Researcher: A phenylalanine on one strand marks this site on the head-tail adaptor protein from Weissella, and a nanobody is modelled against it.

The target sequence is MRYNQRAKIVTRTYDVVDPDNDYEESISDWLPARITGVSIAMSMQIFGKANSTASAVHFKGNIYGIEGVIVDGIKRKPQAIFRARKNTIVIVSEA

The starting nanobody is QVQLVESGGGLVQAGGSLRLSCAASGNIDFFLVAGWYRQTPGSQRELVATINFNDNSDAGNTNYVDSVKGRFTISGDNAKNTVYLQMSSLKPEDTAVYYCNLFIYGEDDDDLGNYWGQGTQVTVSS

A model of the two together, with the target as the first chain:
Amino acid sequence: MRYNQRAKIVTRTYDVVDPDNDYEESISDWLPARITGVSIAMSMQIFGKANSTASAVHFKGNIYGIEGVIVDGIKRKPQAIFRARKNTIVIVSEA
Amino acid sequence: QVQLVESGGGLVQAGGSLRLSCAASGNIDFFLVAGWYRQTPGSQRELVATINFNDNSDAGNTNYVDSVKGRFTISGDNAKNTVYLQMSSLKPEDTAVYYCNLFIYGEDDDDLGNYWGQGTQVTVSS
């Protein structure tokens, strides 16, 4: 499958010594990504309504602590995160 | 290749209960979202219940059309590749063909697939 697009991931990690008061937000380098549309049927099942601005961003590997995905220079909040065996799929939308 | 088989339909008296199952087989890595729909002759399929298998803890994972809230429960077992619809307090207006719909991530092609079952008849007599 082609992973010829690029996205960045914003992650959050906690300080092991004092996790309640400390976390760090970091932005990855460019990662290979595959960006696909989200059908109306899938939008209804995820959001409870049609959402024509939704996209699925596929990354290779399992990625934890995702707080955002940067696509086209815009940080998007994950609406859903699915972890398959070898891939991570993040559903995002514009508004 | 993924195949869906619905089961658990049948004839039941009003006030009764049924449990529908939708078993998926084939090249399945992970269920993303699932839904149960129903259809009567001459009408379009209508959404009944949805479940998403989202690993994000911030969102609710089930949704129901108002006419079945409190009576129907959708659930899933990713280990068994099966989605269920528990139906209770059945009414004659629940009579329909029930279809499951699954969005599945396939291991062989690293992609999302959308699959429909063939349907199972539920008939509720008064």

Numbering runs sequentially along each chain, not by an antibody scheme. Where does the binder sit?

Modeller: All structures and outcomes here are computed, not measured. CDR1 and CDR2 gather around that phenylalanine, the target's Phe82, while CDR3 reaches the target helix bearing Met42 and Gln45.

Researcher: Is binding enhanced by Y105N+E107Q+D110H in CDR3?

Modeller: No, it is predicted to diminish. The binder's Tyr105 rests on the target's Ala84, Asn87 and Ile89, Glu107 pairs with the target's Arg85, and Asp110 only grazes the surface. Losing a ring and two negative charges may matter, but the mutant has no reliable pose to inspect.

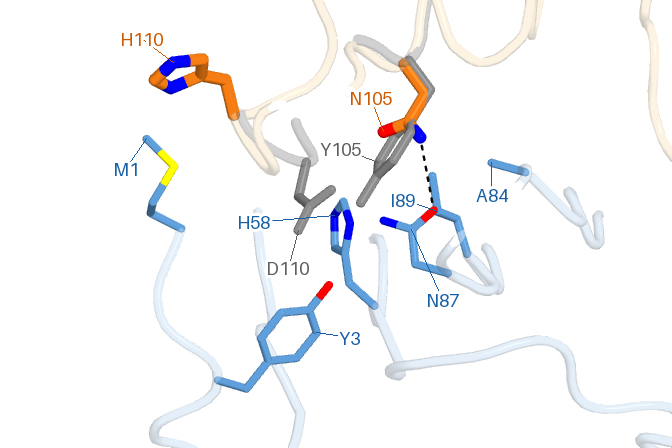
Y105N and D110H near the target's Tyr3, His58 and Asn87, with old side chains gray, new ones orange and target residues blue. In every panel, a dashed line is a polar contact in that particular model; the text counts only contacts that most of the models share.

Researcher: What would you anticipate from D55Q+N101Y+Y105M?

Modeller: A predicted decline. This removes the Tyr105 ring and the charge that CDR2's Asp55 offers the target's Arg83, and adds bulk near the target's Gln45. The placement is too uncertain to separate these effects.

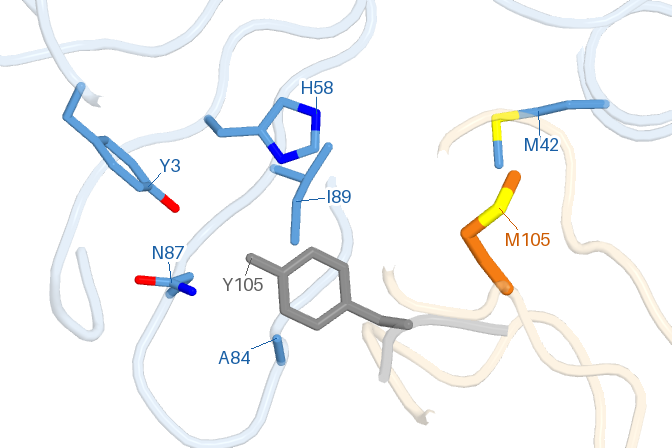
Y105M near the target's Ala84, Asn87 and Ile89.

Researcher: Could A34S+F53I+N54D boost binding?

Modeller: No, it likely reduces it greatly. The binder's Ala34 and Phe53 make little contact, but Asn54 lies against the target's Ala80 and Phe82 and hydrogen-bonds to the Ile81 backbone. Aspartate may suit that spot poorly, though no dependable pose emerges to support this.

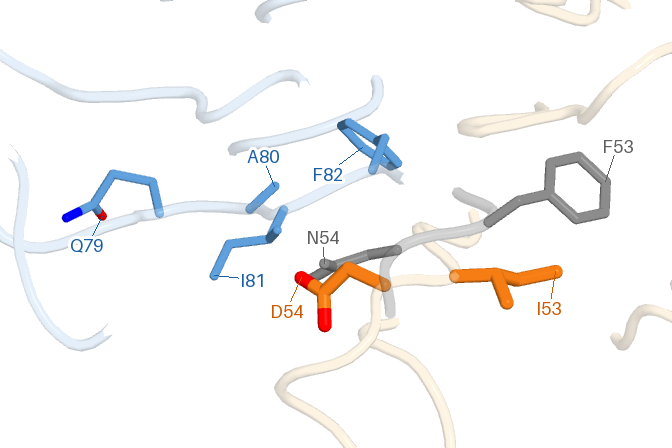
N54D and F53I beside the target's Ala80, Ile81 and Phe82.

Researcher: Characterise the effect of D55V.

Modeller: Neutral, as modelled. Valine keeps the backbone hydrogen bond to the target's Ile81 and trades the Arg83 salt bridge for packing along residues 81 to 83. The exchange seems even, so the start remains the running best.

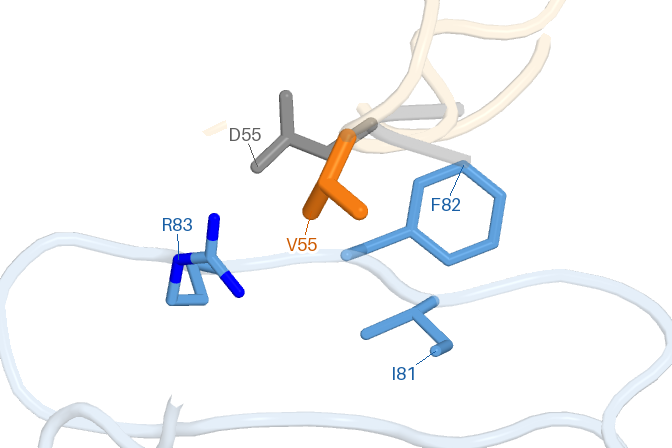
D55V against the target's Ile81, Phe82 and Arg83.

Researcher: How does binding shift, if at all, with V33S+N56V+S57Y?

Modeller: Upward, in the prediction, making this the running best. In CDR2, Val56 settles on the target's Ala80 and Ile81, a nonpolar patch that asparagine hardly reached. Ser33 gives up valine's packing on the target's Gln45 and Ile46, and position 57 still has no lasting contact. The binder also moves, bringing its Phe30 onto the target's Met42 and Ile89, so no single mutation can take the credit.

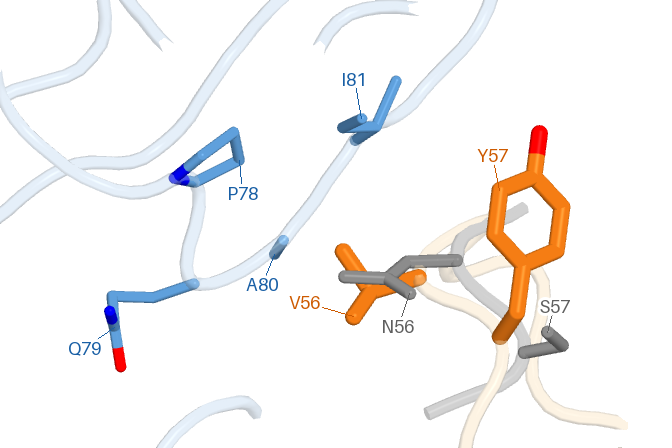
N56V and S57Y near the target's Ala80 and Ile81.

Researcher: Does Y105L enhance binding?

Modeller: No, predicted binding is essentially unaltered. Tyrosine now sits on the target's Met42 and His58, whereas leucine finds Ile89. The binder shifts, its Ser33 gaining a hydrogen bond to the target's Gln45 as Phe30 loses some packing, which may balance out. Tyrosine stays.

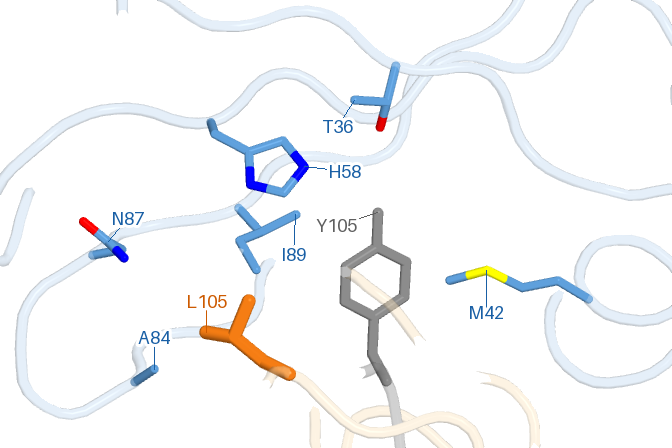
Y105L among the target's Met42, His58 and Ile89.

Researcher: What would you expect from D55T+D111E+L112P?

Modeller: A steep computed decline. Thr55 replaces the salt bridge to the target's Arg83 with a hydrogen bond. In CDR3, Glu111 loses aspartate's hydrogen bond to the target's Ser39, and Pro112 abandons leucine's place on the target's Ala41 and Gln45. Losing that grip on the helix is a plausible cause.

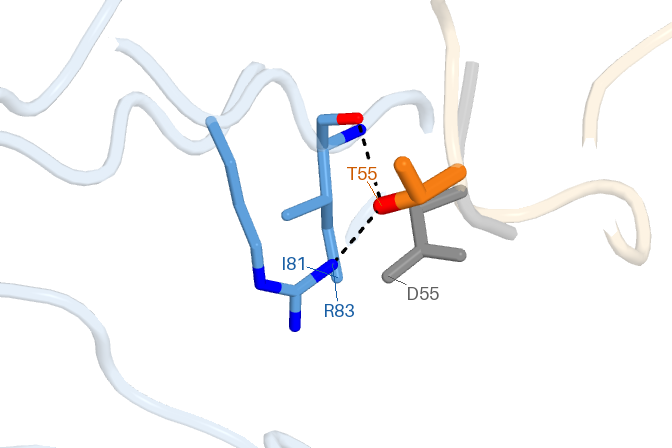
D55T beside the target's Ile81 and Arg83.

Researcher: Could D29Y in CDR1 strengthen binding?

Modeller: Yes, it likely does, and it joins the running best. Aspartate only brushes the target here. Tyrosine packs against the target's His58, Ala84, Asn87 and Ile89 and hydrogen-bonds to His58 and Asn87. A ring with a polar tip seems well matched to this mixed surface.

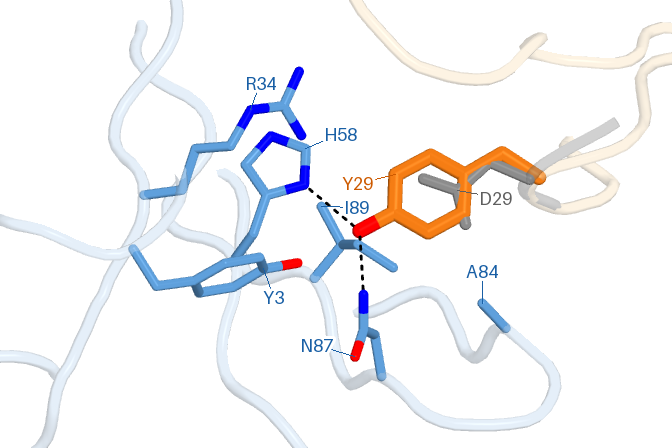
D29Y among the target's His58, Ala84, Asn87 and Ile89.

Researcher: How would you characterise F103P?

Modeller: Strongly unfavourable in the prediction. Phe103 in CDR3 leans on the target's Gln45, and the mutant has no trustworthy pose. Proline removes the ring and constrains the backbone, so it may cost both packing and loop shape.

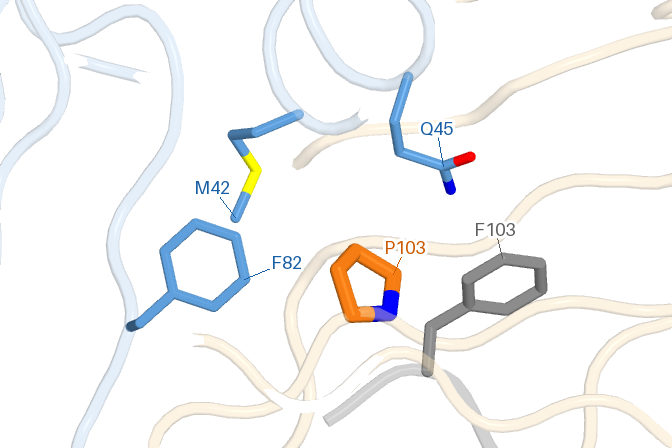
F103P near the target's Met42, Gln45 and Phe82.

Researcher: Which way does binding shift with Y29M+V56T+Y105I?

Modeller: Downward, as computed. Met29 touches the target's Ala84 and Lys86 but lacks tyrosine's hydrogen bonds. The more polar Thr56 nearly lets go of the target's Ala80 and Ile81, and Ile105 moves from the target's Met42 to Ile89. The shifted binder gains contacts with the target's Gln45, apparently too little to compensate.

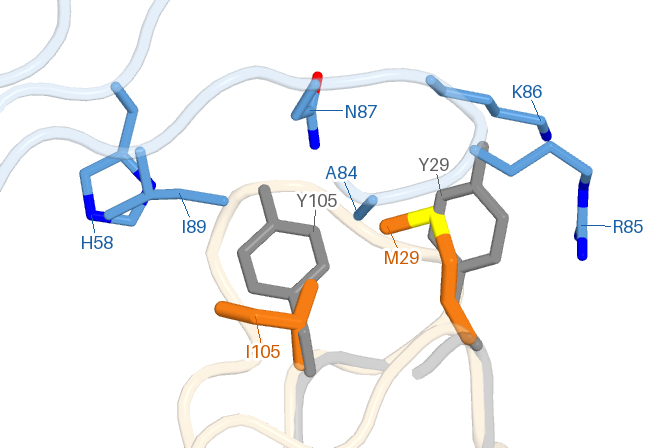
Y29M and Y105I near the target's His58, Ala84 and Ile89, with the old binder laid onto the new pose.

Researcher: Is binding enhanced by D55V+D58P+L112I?

Modeller: Yes, it is predicted to be, and all three enter the running best. Ile112 keeps leucine's contacts with the target's Ala41 and Gln45 and adds Met42. Val55 holds the target's Ile81 without the salt bridge, and position 58 stays clear of the target. Closer helix packing could explain the gain, although proline might also steady CDR2.

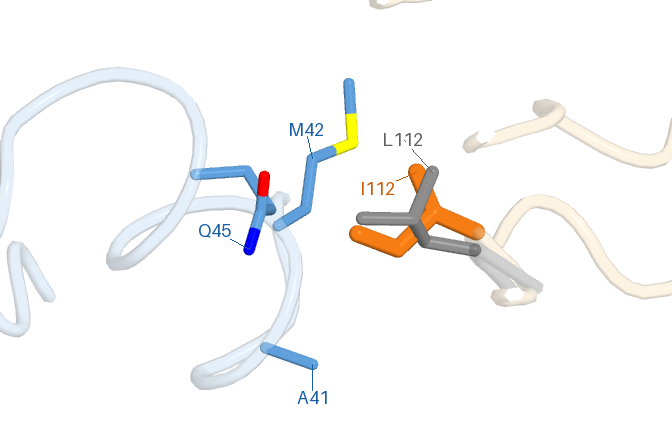
L112I against the target's Ala41, Met42 and Gln45.

Researcher: What do you anticipate for Y29D+F31I+Y105L?

Modeller: Essentially no predicted change, so the running best stands. Asp29 leaves tyrosine's site to hydrogen-bond with the target backbone at Arg85 and Lys86. Leu105 lands on the target's Asn87 and Ile89, which Tyr29 had covered, and Ile31 makes no steady contact. That rearrangement, with new hydrogen bonds to the target's Gln45, may offset the lost rings.

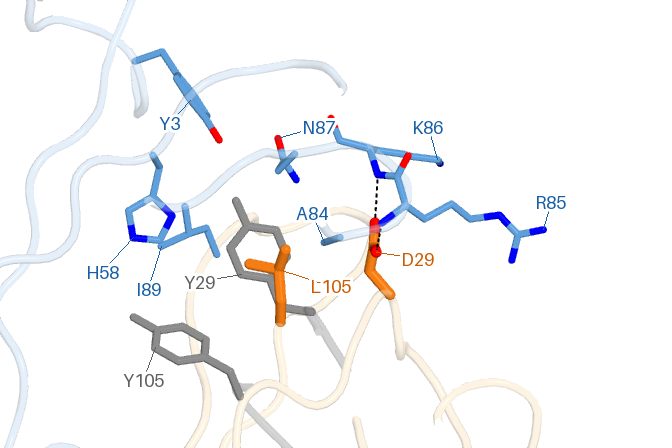
Y29D and Y105L near the target's Arg85, Lys86, Asn87 and Ile89.

Researcher: Might Y29D+F53L+D109T boost binding?

Modeller: No, it likely falls sharply. Asp29 forms a salt bridge with the target's Arg85, but tyrosine's contacts vanish, while Leu53 and Thr109 only skim the surface. As the binder shifts, its Phe30 leaves the target's Phe82 and Ile89. The new charge pair seems a poor substitute for that packing.

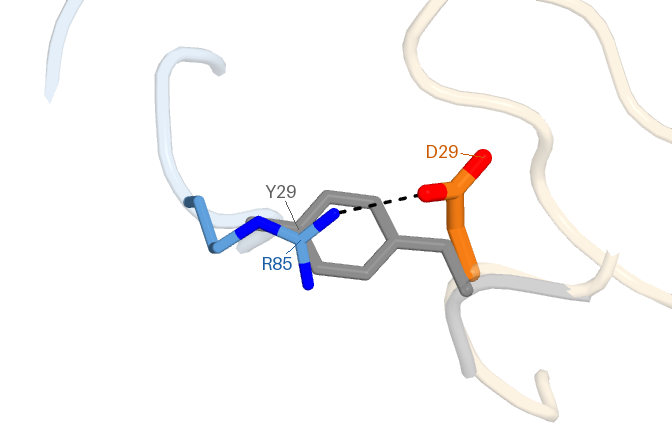
Y29D with the target's Arg85, the old binder laid onto the new pose.

Researcher: Characterise Y29D by itself.

Modeller: Very unfavourable, as modelled. Tyrosine's packing and its hydrogen bonds, now to the target's Tyr3 and His58, give way to glancing contact. The binder's Asp110 also loses its salt bridge to the target's Arg34. This isolates the value of Tyr29 and suggests that F31I+Y105L was compensating for its loss.

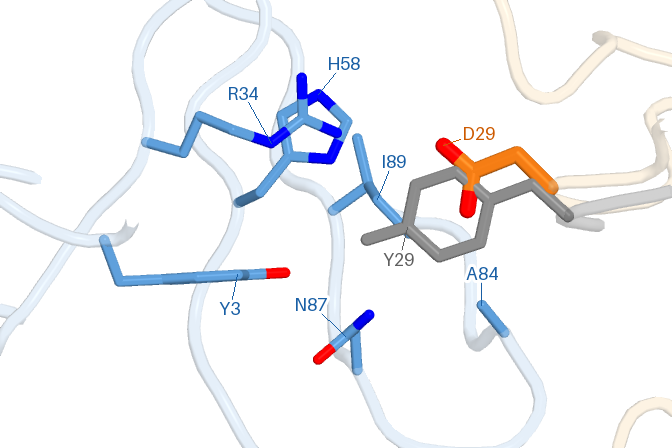
Y29D near the target's Tyr3, Arg34, His58 and Ile89.

Researcher: Does binding shift with D109T alone?

Modeller: Not in the prediction. Neither side chain keeps contact with the target from this CDR3 position, which probably explains the indifference. Aspartate stays.

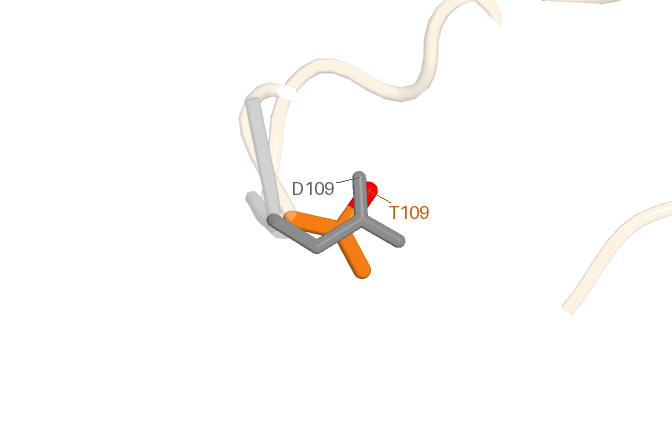
D109T, with no target residue close enough to be drawn.

Researcher: Does Y29D+F53L+Y105L enhance binding?

Modeller: No, predicted binding is diminished. Asp29 and Leu53 scarcely meet the target, and Leu105 swaps the target's Met42 and His58 for Asn87. The displaced binder gains hydrogen bonds to the target's Gln45, but its Asn54 loses hold of the strand from Ala80 to Phe82, which may add to the cost of removing Tyr29.

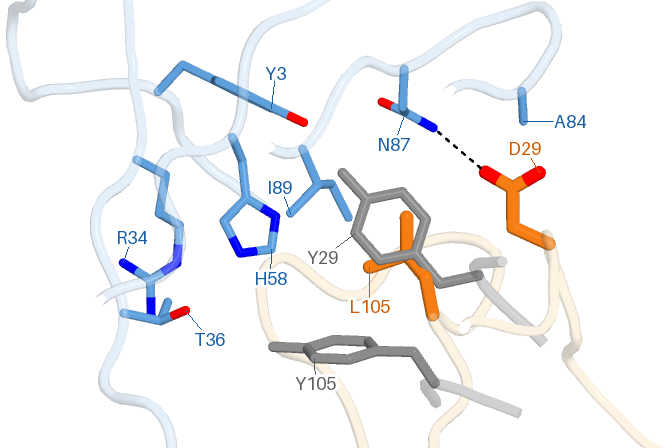
Y29D and Y105L near the target's His58, Ala84 and Asn87.

Researcher: What would you expect from F30I+V56W+I112K?

Modeller: A large predicted decline. Ile30 keeps phenylalanine's partners, and Trp56 extends along the target strand to Pro78. Lys112, however, loses isoleucine's packing on the helix, and the salt bridge to the target's Arg34 disappears. A charge at that largely nonpolar spot is a reasonable suspect, though it is not isolated.

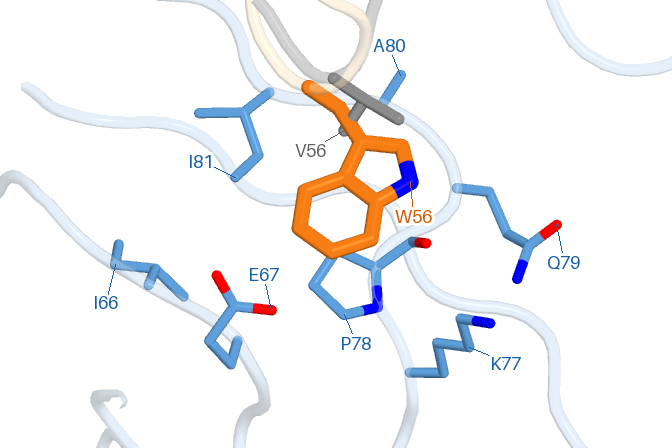
V56W along the target's Pro78, Gln79, Ala80 and Ile81.

Researcher: Which design comes out best overall?

Modeller: The one carrying D29Y+V33S+D55V+N56V+S57Y+D58P+L112I. It is predicted to bind far better than the start, with a confidently modelled interface.

Its sequence is QVQLVESGGGLVQAGGSLRLSCAASGNIYFFLSAGWYRQTPGSQRELVATINFNVVYPAGNTNYVDSVKGRFTISGDNAKNTVYLQMSSLKPEDTAVYYCNLFIYGEDDDDIGNYWGQGTQVTVSS

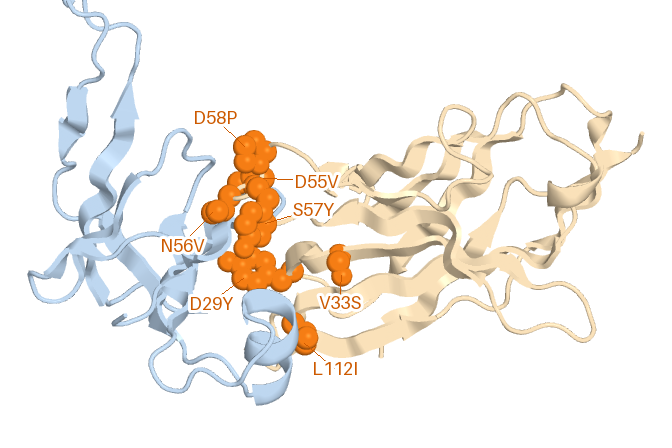
The final complex, with the target pale blue, the binder pale orange and side chains that differ from the start as orange spheres.

Researcher: What does this target want from a binder?

Modeller: The predictions favour coverage of three patches. The clearest preference is tyrosine at binder position 29, offering a ring and hydroxyl to the target's surface around His58, Asn87 and Ile89.

Along the target strand from Ala80 to Phe82, the favoured design places Phe30, Leu32, a hydrogen-bonding Asn54 and nonpolar Val56. Position 55 keeps its backbone hydrogen bond but needs no charge.

On the target helix around Met42 and Gln45, the predictions favour Phe103 and a branched hydrophobe at 112, with Asp110 and Asp111 meeting the target's Arg34 and Ser39 nearby. Binder position 105 accepts tyrosine or leucine, and 109 aspartate or threonine.

They argue against proline at 103 and against simply swapping Tyr29 for aspartate. Proline or lysine at 112 and aspartate at 54 also look risky, though that evidence comes only from combined mutations.